Substitutions in a nanobody against the exodeoxyribonuclease 7 small subunit

The target was the exodeoxyribonuclease 7 small subunit from Propionivibrio.

Target sequence: MAKPTSSTPETTPADADIPVADLSFEVALSELERLVRTMEEEQLPLETAIAAYRRGSELLGHCQQLLKEAEHKVQALENGILRDLDAPHGETR

Starting nanobody, numbered sequentially like the target: QVQLVESGGGLVQVGGSLRLSCVVSGSVSIILFMGWYRQAPGKRREMVADIFLTGLILYAGSVKGRFTISRDNAKKTSYLQMNNVKPEDTGVYYCRLQDDEEYWGQGTQVTVSS

This is the structural model for those sequences.
Amino acid sequence: MAKPTSSTPETTPADADIPVADLSFEVALSELERLVRTMEEEQLPLETAIAAYRRGSELLGHCQQLLKEAEHKVQALENGILRDLDAPHGETR
Amino acid sequence: QVQLVESGGGLVQVGGSLRLSCVVSGSVSIILFMGWYRQAPGKRREMVADIFLTGLILYAGSVKGRFTISRDNAKKTSYLQMNNVKPEDTGVYYCRLQDDEEYWGQGTQVTVSS
């Protein structure tokens, strides 16, 4: 009986499609790789190939965004910015 | 151990309908896609339909508009609804699943009779 302690009011049903924006880097990359493999190995109808290409572009953009976020996080660690920028909170207001 | 169990195959008349099911047993991580493939005698195995984690569905041109793939993630089950079947739909239908690894079922025979 593990329940998320998230404060987000919105809960996606367990069986719902997962939006591209919610995918981890590894999952998004894996779906992209599978999609590309399907396009290479199968003779898809034009409309289907366009849909596959559009989704592939979306997945690629998401992966690129996640890499950019990771790069910024690494830069923050190297600069010590990851530590409390708000200074240690020892006071209550 | 992961196993894919297909069911629902059999004999169907031309123009008829048949529903295939594929149940995943065992412990899987995130299912990246589930799909159906088929192989007619003397032909290469071909993709019939794929459904991806994000909801993208791809159909082979030969079945688009006649077949519908769906899934029930809670039951770890994929379905292939085959409508208006034709003699060329005859073959062994294989369920396919990918998480970290790729899995195939043993196949279920579909025979379309006139």
């Amino acid at each position: 009986m593990a329940k998320p302690t998230s404060s987000t009011p919105e809960t996606t049903p367990a069986d719902a499609d997962i939006p591209v924006a919610d995918l981890s880097f590894e999952v998004a990359l894996s779906e992209l790789e599978r999609l590309v493999r399907t396009m290479e190995e199968e003779q898809l109808p034009l409309e289907t190939a366009i849909a596959a290409y559009r989704r592939g572009s979306e997945l690629l953009g998401h992966c690129q965004q996640l890499l950019k976020e990771a790069e910024h996080k690494v830069q923050a660690l190297e600069n010590g910015i990851l530590r409390d920028l708000d200074a240690p909170h020892g006071e209550t207001r | 151990q992961v196993q894919l169990v297909e069911s629902g195959g059999g004999l169907v008349q031309v123009g008829g309908s048949l529903r295939l099911s594929c149940v995943v047993s065992g412990s899987v991580s995130i299912i990246l896609f589930m799909g159906w493939y088929r192989q007619a005698p003397g032909k290469r195995r071909e993709m019939v339909a794929d459904i991806f984690l994000t909801g993208l569905i791809l159909y082979a041109g030969s079945v688009k508009g006649r077949f519908t793939i769906s899934r029930d993630n809670a039951k770890k089950t994929s379905y292939l609804q085959m409508n208006n079947v034709k003699p060329e739909d005859t073959g062994v239908y294989y369920c396919r699943l990918q998480d970290d690894e790729e899995y195939w079922g043993q196949g279920t025979q579909v025979t379309v009779s006139s």

All structures and effects on binding were computed rather than measured.

1. Changing leucine 53 to valine in CDR2 was predicted to leave binding about as strong. Both residues packed against target Ile18 and formed a backbone-to-backbone hydrogen bond with it. That bond needs no particular side chain, and the shorter valine apparently supplied enough hydrophobic contact. The starting design remained the baseline.

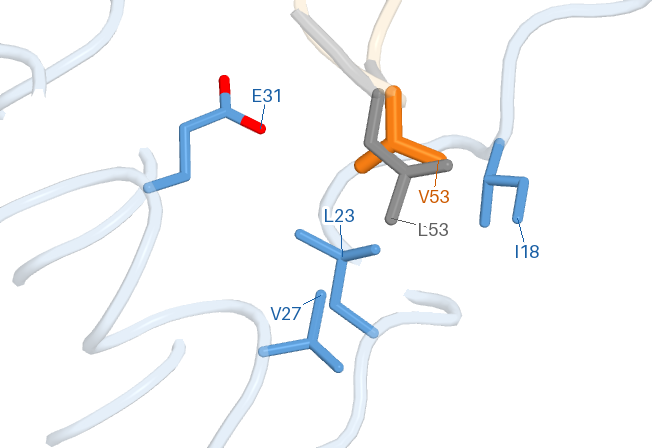
Leucine 53 to valine near target Ile18, with the old side chain gray, the new one orange and target residues blue. Dashes in these pictures mark polar contacts in a single prediction; the description keeps to bonds found in a majority of the models.

2. Phenylalanine 52 to arginine, threonine 54 to asparagine and glutamate 102 to tryptophan together rendered the binder far less potent in the prediction. Phe52 had lain against target Glu31, Arg34 and Leu35, while Thr54 had hydrogen-bonded to target Glu31 and Arg55. Glu102 had only grazed the target. The candidate could not be placed reliably and was dropped; disruption of the two CDR2 contacts was a plausible cause.

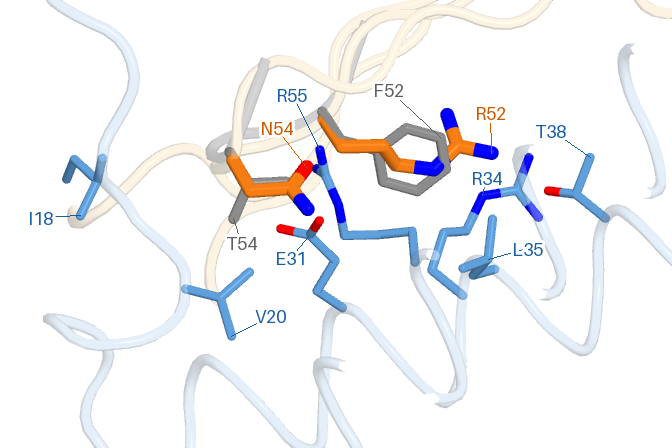
Phenylalanine 52 to arginine and threonine 54 to asparagine, overlaid on the earlier pose near target Glu31, Arg34, Leu35 and Arg55.

3. With leucine 56 to proline and leucine 58 to tyrosine installed, the candidate was predicted to be a far inferior binder. These CDR2 leucines had rested on target Leu35 and Arg55, and on Thr48, respectively. No dependable binding arrangement emerged. Proline may have distorted the backbone, or tyrosine may have been too bulky. The baseline stood.

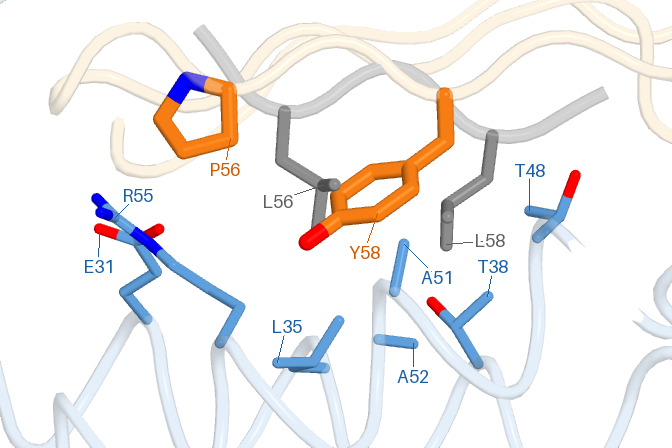
Leucine 56 to proline and leucine 58 to tyrosine, with target Leu35, Thr48 and Arg55.

4. Predicted binding after leucine 32 to isoleucine and glutamate 102 to aspartate was stronger. In CDR1, Leu32 had packed against target Ser30, whereas Ile32 also reached Glu31. In CDR3, Asp102 had no persistent contact. Elsewhere, binder Asn73 gained a backbone hydrogen bond to target Ala14, and binder Asp72 no longer lay near the like-charged target Asp15. Isoleucine's branching may have suited the helix surface, although neither substitution was tested alone. This candidate became the baseline.

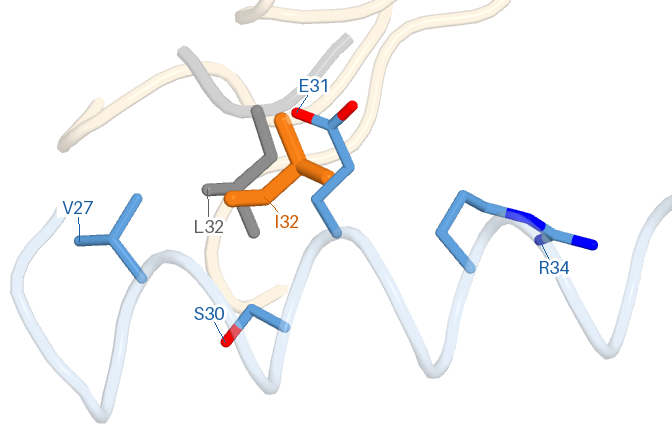
Leucine 32 to isoleucine, with target Val27, Ser30, Glu31 and Arg34.

5. In terms of predicted binding, isoleucine 30 to valine, phenylalanine 33 to alanine and methionine 34 to threonine made the binder superior to the baseline. Val30 settled against target Val27, which isoleucine had only brushed, while position 34 still made no lasting contact. Ala33 kept contact with target Arg34, which now also formed a salt bridge with binder Asp50 and packed against binder Arg96. Removing the ring may have made room for these interactions. All three substitutions were carried forward.

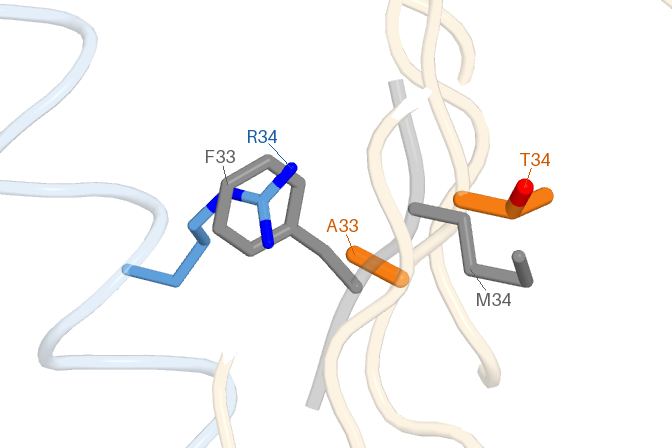
Phenylalanine 33 to alanine and methionine 34 to threonine, with target Arg34.

6. For the isoleucine 32 to phenylalanine candidate, the modelled interface bound far worse. Ile32 had touched target Val27, Ser30 and Glu31, but Phe32 held no stable contact. Binder Arg96 and Gln98 also lost their interactions with target Arg34. The ring was probably too large for this site and shifted the binder. Isoleucine was retained.

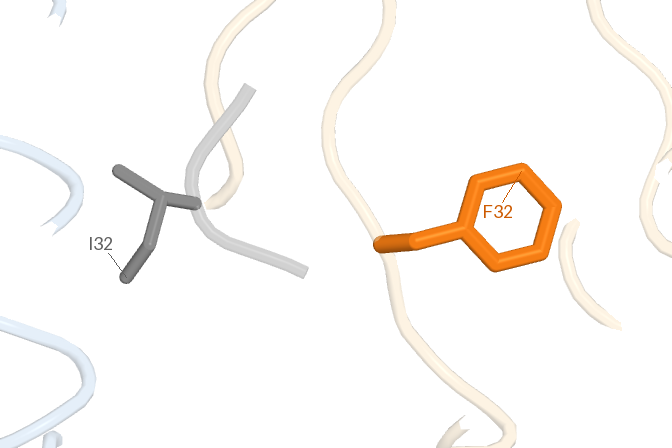
Isoleucine 32 to phenylalanine, with the old binder overlaid on the new pose and no target residue close enough to draw.

7. When the binder was edited by phenylalanine 52 to tyrosine and leucine 53 to tyrosine, it was predicted to bind far less strongly. Tyr52 kept the same neighbors as phenylalanine. Tyr53 extended to target Leu23 and Val27 but lost the backbone hydrogen bond with Ile18, and binder Thr54 lost its backbone bond to target Arg55. Extra packing apparently could not compensate for a displaced loop. The baseline was unchanged.

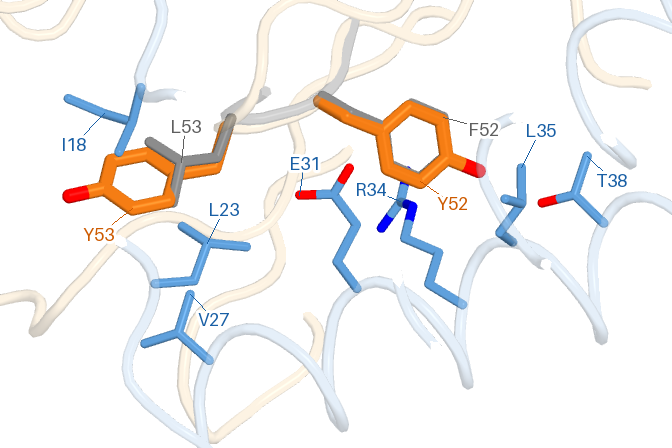
Phenylalanine 52 and leucine 53 to tyrosine, with target Ile18, Leu23, Val27, Glu31, Arg34 and Leu35.

8. Threonine 54 to arginine, leucine 56 to aspartate and tyrosine 59 to phenylalanine left the binder far less potent in the prediction, with no reliable placement on the target. Thr54 had fitted among target Val20, Leu23 and Glu31, Leu56 had covered target Leu35, and Tyr59 had been peripheral. Introducing charges at two partly hydrophobic sites was probably costly. The candidate was discarded.

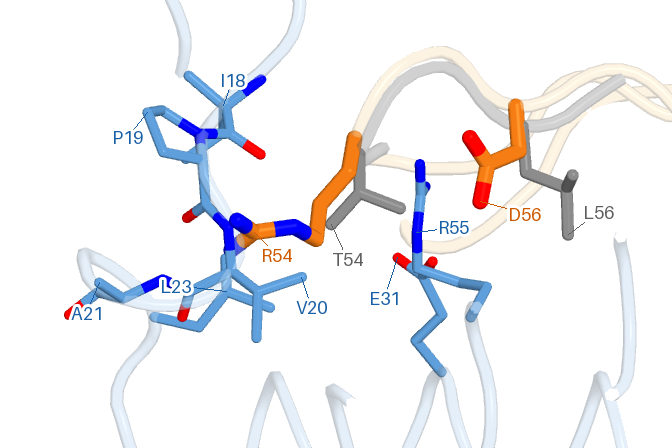
Threonine 54 to arginine and leucine 56 to aspartate, overlaid on the earlier pose near target Val20, Leu23, Glu31 and Arg55.

9. With glutamine 98 to threonine installed in CDR3, the candidate was predicted to be a superior binder. Both residues packed against target Arg34 and hydrogen-bonded to it. The differences lay nearby: binder Asp50 gained a hydrogen bond to target Thr38, and binder Asp102 a salt bridge with target Arg37, although binder Arg96 also approached that positive charge. The shorter, less flexible side chain may have allowed a closer fit. Thr98 joined the baseline.

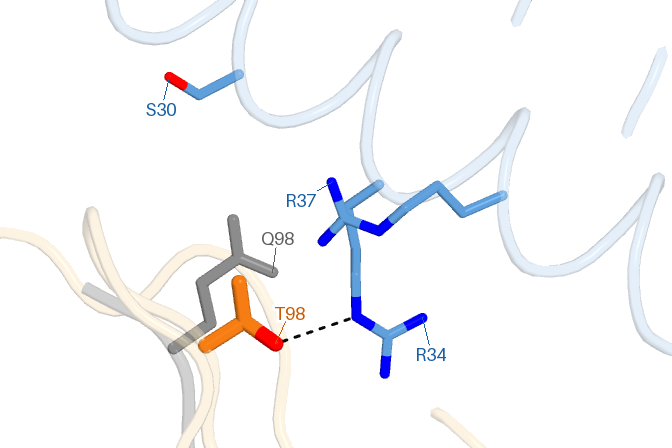
Glutamine 98 to threonine, with target Ser30, Arg34 and Arg37.

10. Computed binding after isoleucine 32 to phenylalanine, phenylalanine 52 to proline and glycine 55 to arginine was far weaker, and the candidate's position on the target was uncertain. Ile32 and Phe52 had both packed against target Glu31 and Arg34, while Gly55 had made only glancing contact. Phe32 had already been unfavorable alone, so the effects of the other substitutions could not be separated. None was kept.

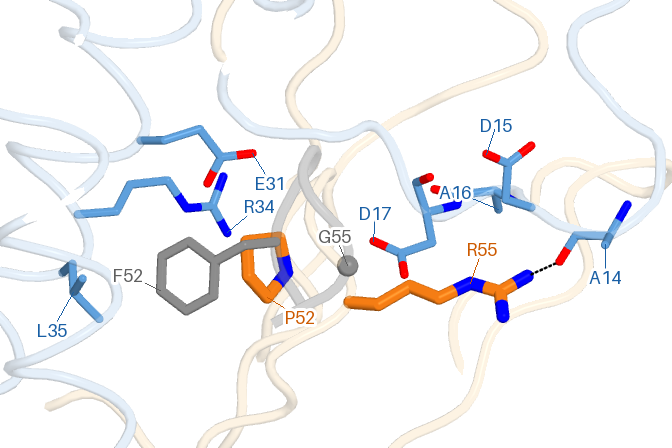
Phenylalanine 52 to proline and glycine 55 to arginine, with target Asp17, Glu31, Arg34 and Leu35.

11. In terms of predicted binding, aspartate 102 to asparagine left the binder on par with the baseline. The neutral amide gave up the salt bridge with target Arg37 and merely brushed Arg34. The bond from binder Asp50 to target Thr38 also disappeared, as did the closeness of binder Arg96 to target Arg37. The salt bridge was apparently dispensable, perhaps because repulsion eased at the same time. Asp102 stayed.

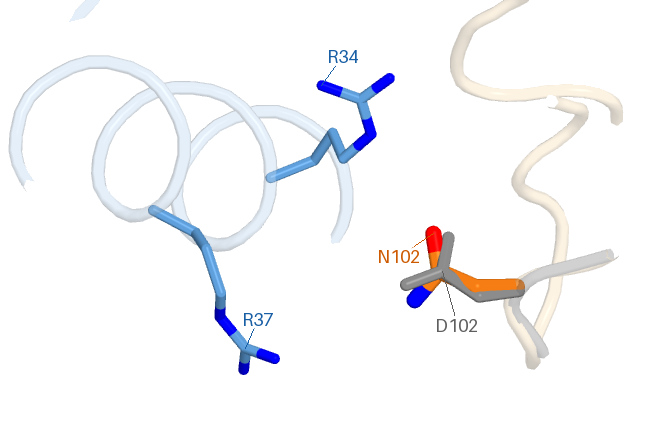
Aspartate 102 to asparagine, with target Arg34 and Arg37.

12. For the candidate combining leucine 53 to phenylalanine and arginine 96 to threonine, the modelled interface bound worse. Like tyrosine before it, Phe53 reached target Leu23 and Val27 but lost the backbone bond with Ile18. In CDR3, Thr96 removed a positive charge near target Arg34 and Arg37 but surrendered most of the packing against Arg34. Either loss could have contributed, and the baseline was kept.

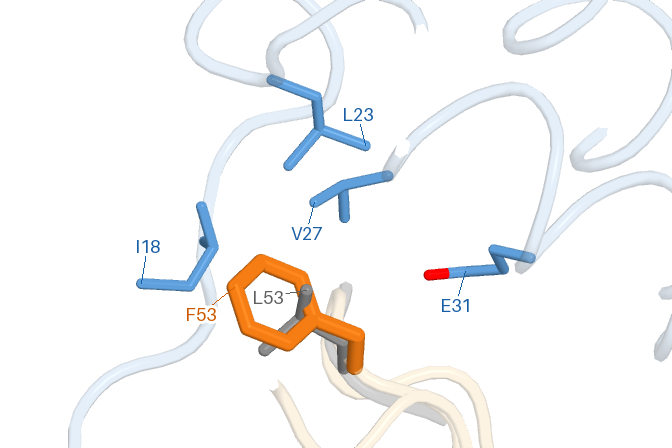
Leucine 53 to phenylalanine, with target Ile18, Leu23, Val27 and Glu31.

13. When tyrosine 59 was changed to leucine, the binder was predicted to bind about as strongly. Both side chains only skimmed target Pro45 and Thr48, which probably explained the tolerance. The bond from binder Asp50 to target Thr38 again vanished without evident cost. Tyr59 remained in the baseline.

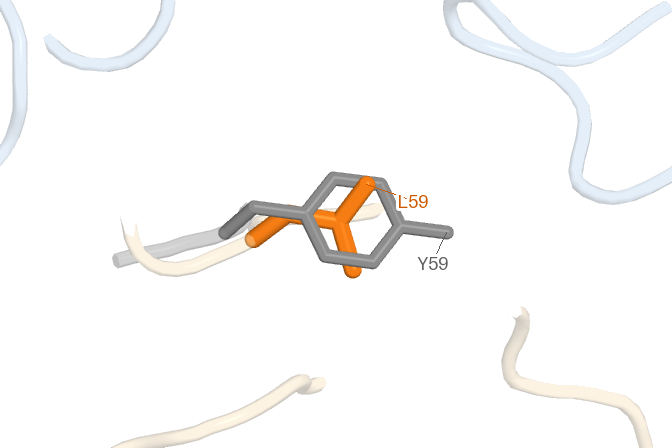
Tyrosine 59 to leucine, with no target residue close enough to draw.

14. Glycine 55 to histidine, arginine 96 to tyrosine and aspartate 102 to tyrosine rendered the binder far less potent in the prediction. All three packed against the target: His55 on Asp17, Tyr96 on Arg34, with a hydrogen bond, and Tyr102 on Arg34 and Arg37. However, binder Leu53 lost its backbone bond with target Ile18, and binder Arg71 its salt bridge with target Asp17. The rings may have pushed established contacts apart. The candidate was set aside.

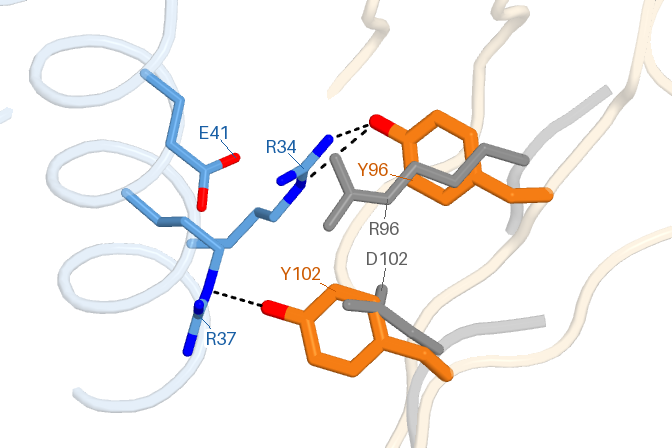
Arginine 96 and aspartate 102 to tyrosine, with target Arg34, Arg37 and Glu41.

15. With threonine 98 to arginine installed, the candidate was predicted to be a far inferior binder. Arg98 still packed against target Arg34, but it lost the hydrogen bond and brought a positive charge close to both Arg34 and Arg37. Binder Ala33 also lost contact with target Arg34. Repulsion and added bulk were the likely causes, and Thr98 was retained.

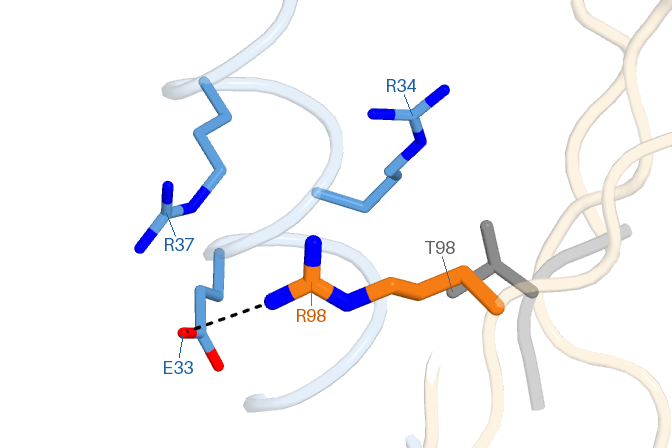
Threonine 98 to arginine, with target Glu33, Arg34 and Arg37.

16. Predicted binding after serine 29 to glycine, valine 30 to isoleucine and threonine 34 to methionine was about the same. Ile30 packed against target Val27 as valine had, and positions 29 and 34 had no persistent contacts before or after. Because two substitutions from candidate 5 were reversed here, the result suggested that Ala33 had supplied that earlier gain. The baseline did not change.

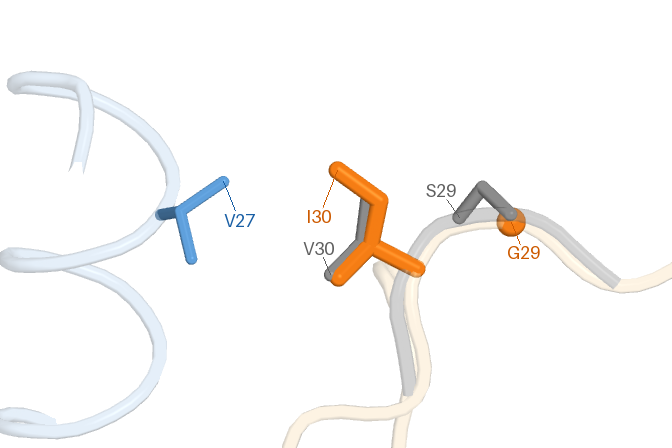
Serine 29 to glycine and valine 30 to isoleucine near target Val27, with the old binder overlaid on the new pose.

17. In terms of predicted binding, tyrosine 59 to methionine and threonine 98 to valine made the binder inferior to the baseline. Met59 stayed peripheral. Val98, similar to threonine in shape but lacking its hydroxyl, kept the packing against target Arg34 and lost the hydrogen bond. Since position 59 had tolerated leucine, the missing hydroxyl was the likelier cause. Neither substitution was adopted.

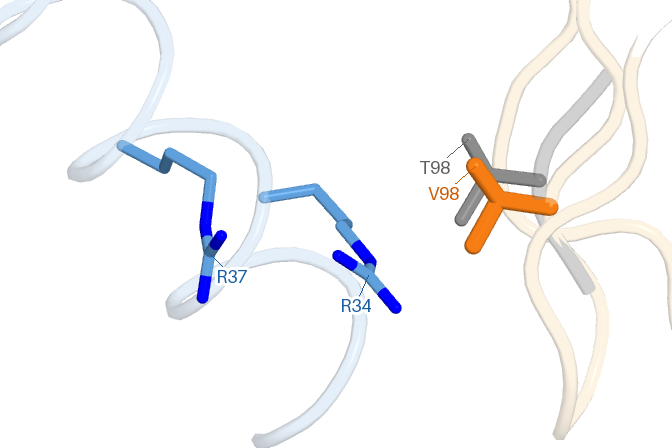
Threonine 98 to valine, with target Arg34 and Arg37.

18. For the candidate combining glycine 55 to asparagine and arginine 96 to aspartate, the modelled interface bound far worse. Asn55 packed against target Asp17, and Asp96 replaced a like-charge pairing with a salt bridge to target Arg34. Yet binder Val30 and Ile32 lost contact with target Val27 and Ser30, respectively, and binder Thr54 lost a hydrogen bond to target Glu31. The attractive charge pair apparently did not offset the poorer fit, and the baseline stood.

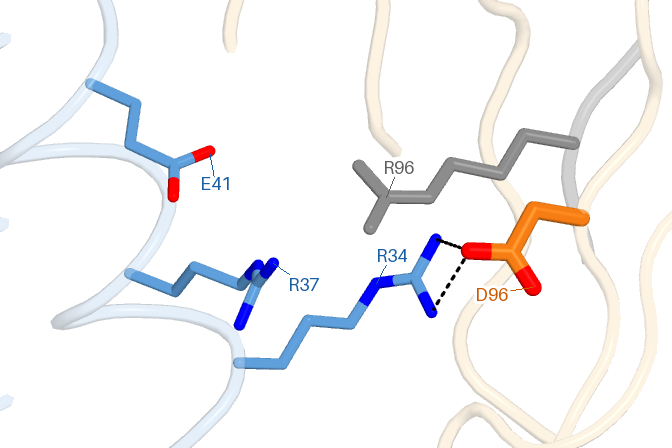
Arginine 96 to aspartate, with target Arg34, Arg37 and Glu41.

The best design overall was candidate 9, which carried Val30, Ile32, Ala33, Thr34, Thr98 and Asp102. Its interface was modelled with confidence, and it was predicted to bind far better than the starting nanobody.

Final sequence: QVQLVESGGGLVQVGGSLRLSCVVSGSVSVIIATGWYRQAPGKRREMVADIFLTGLILYAGSVKGRFTISRDNAKKTSYLQMNNVKPEDTGVYYCRLTDDEDYWGQGTQVTVSS

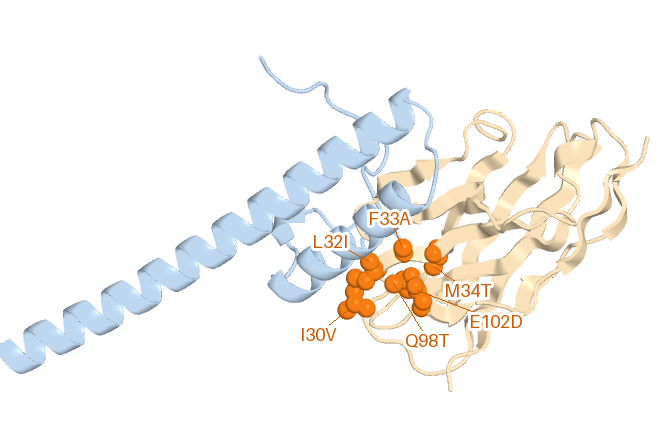
The final complex, with the target pale blue, the binder pale orange and side chains differing from the start shown as orange spheres.

The predictions favored a binder that fitted closely around target Arg34, with isoleucine at 32, a small residue at 33, Asp50 as a charge partner and a short hydrogen-bonding side chain at 98. CDR2 carried much of the remaining interface. Phe52, Leu56 and Leu58 supplied hydrophobic packing around target Leu35, Thr48 and Ala51, and Thr54 bonded to target Glu31 and Arg55, although these four were never varied singly. Leucine or valine at 53 preserved the backbone bond with target Ile18. Positions 30, 59 and 102 tolerated some variation.

The predictions argued against phenylalanine at 32 and arginine at 98. Less directly, because other substitutions accompanied them, they also disfavored rings at 53, proline or new charges in the CDR2 contact patch, and replacement of Gly55 or Arg96, despite the latter's positive neighbors. They favored compact side chains that preserved existing packing and hydrogen bonds over bulkier ones that added contacts.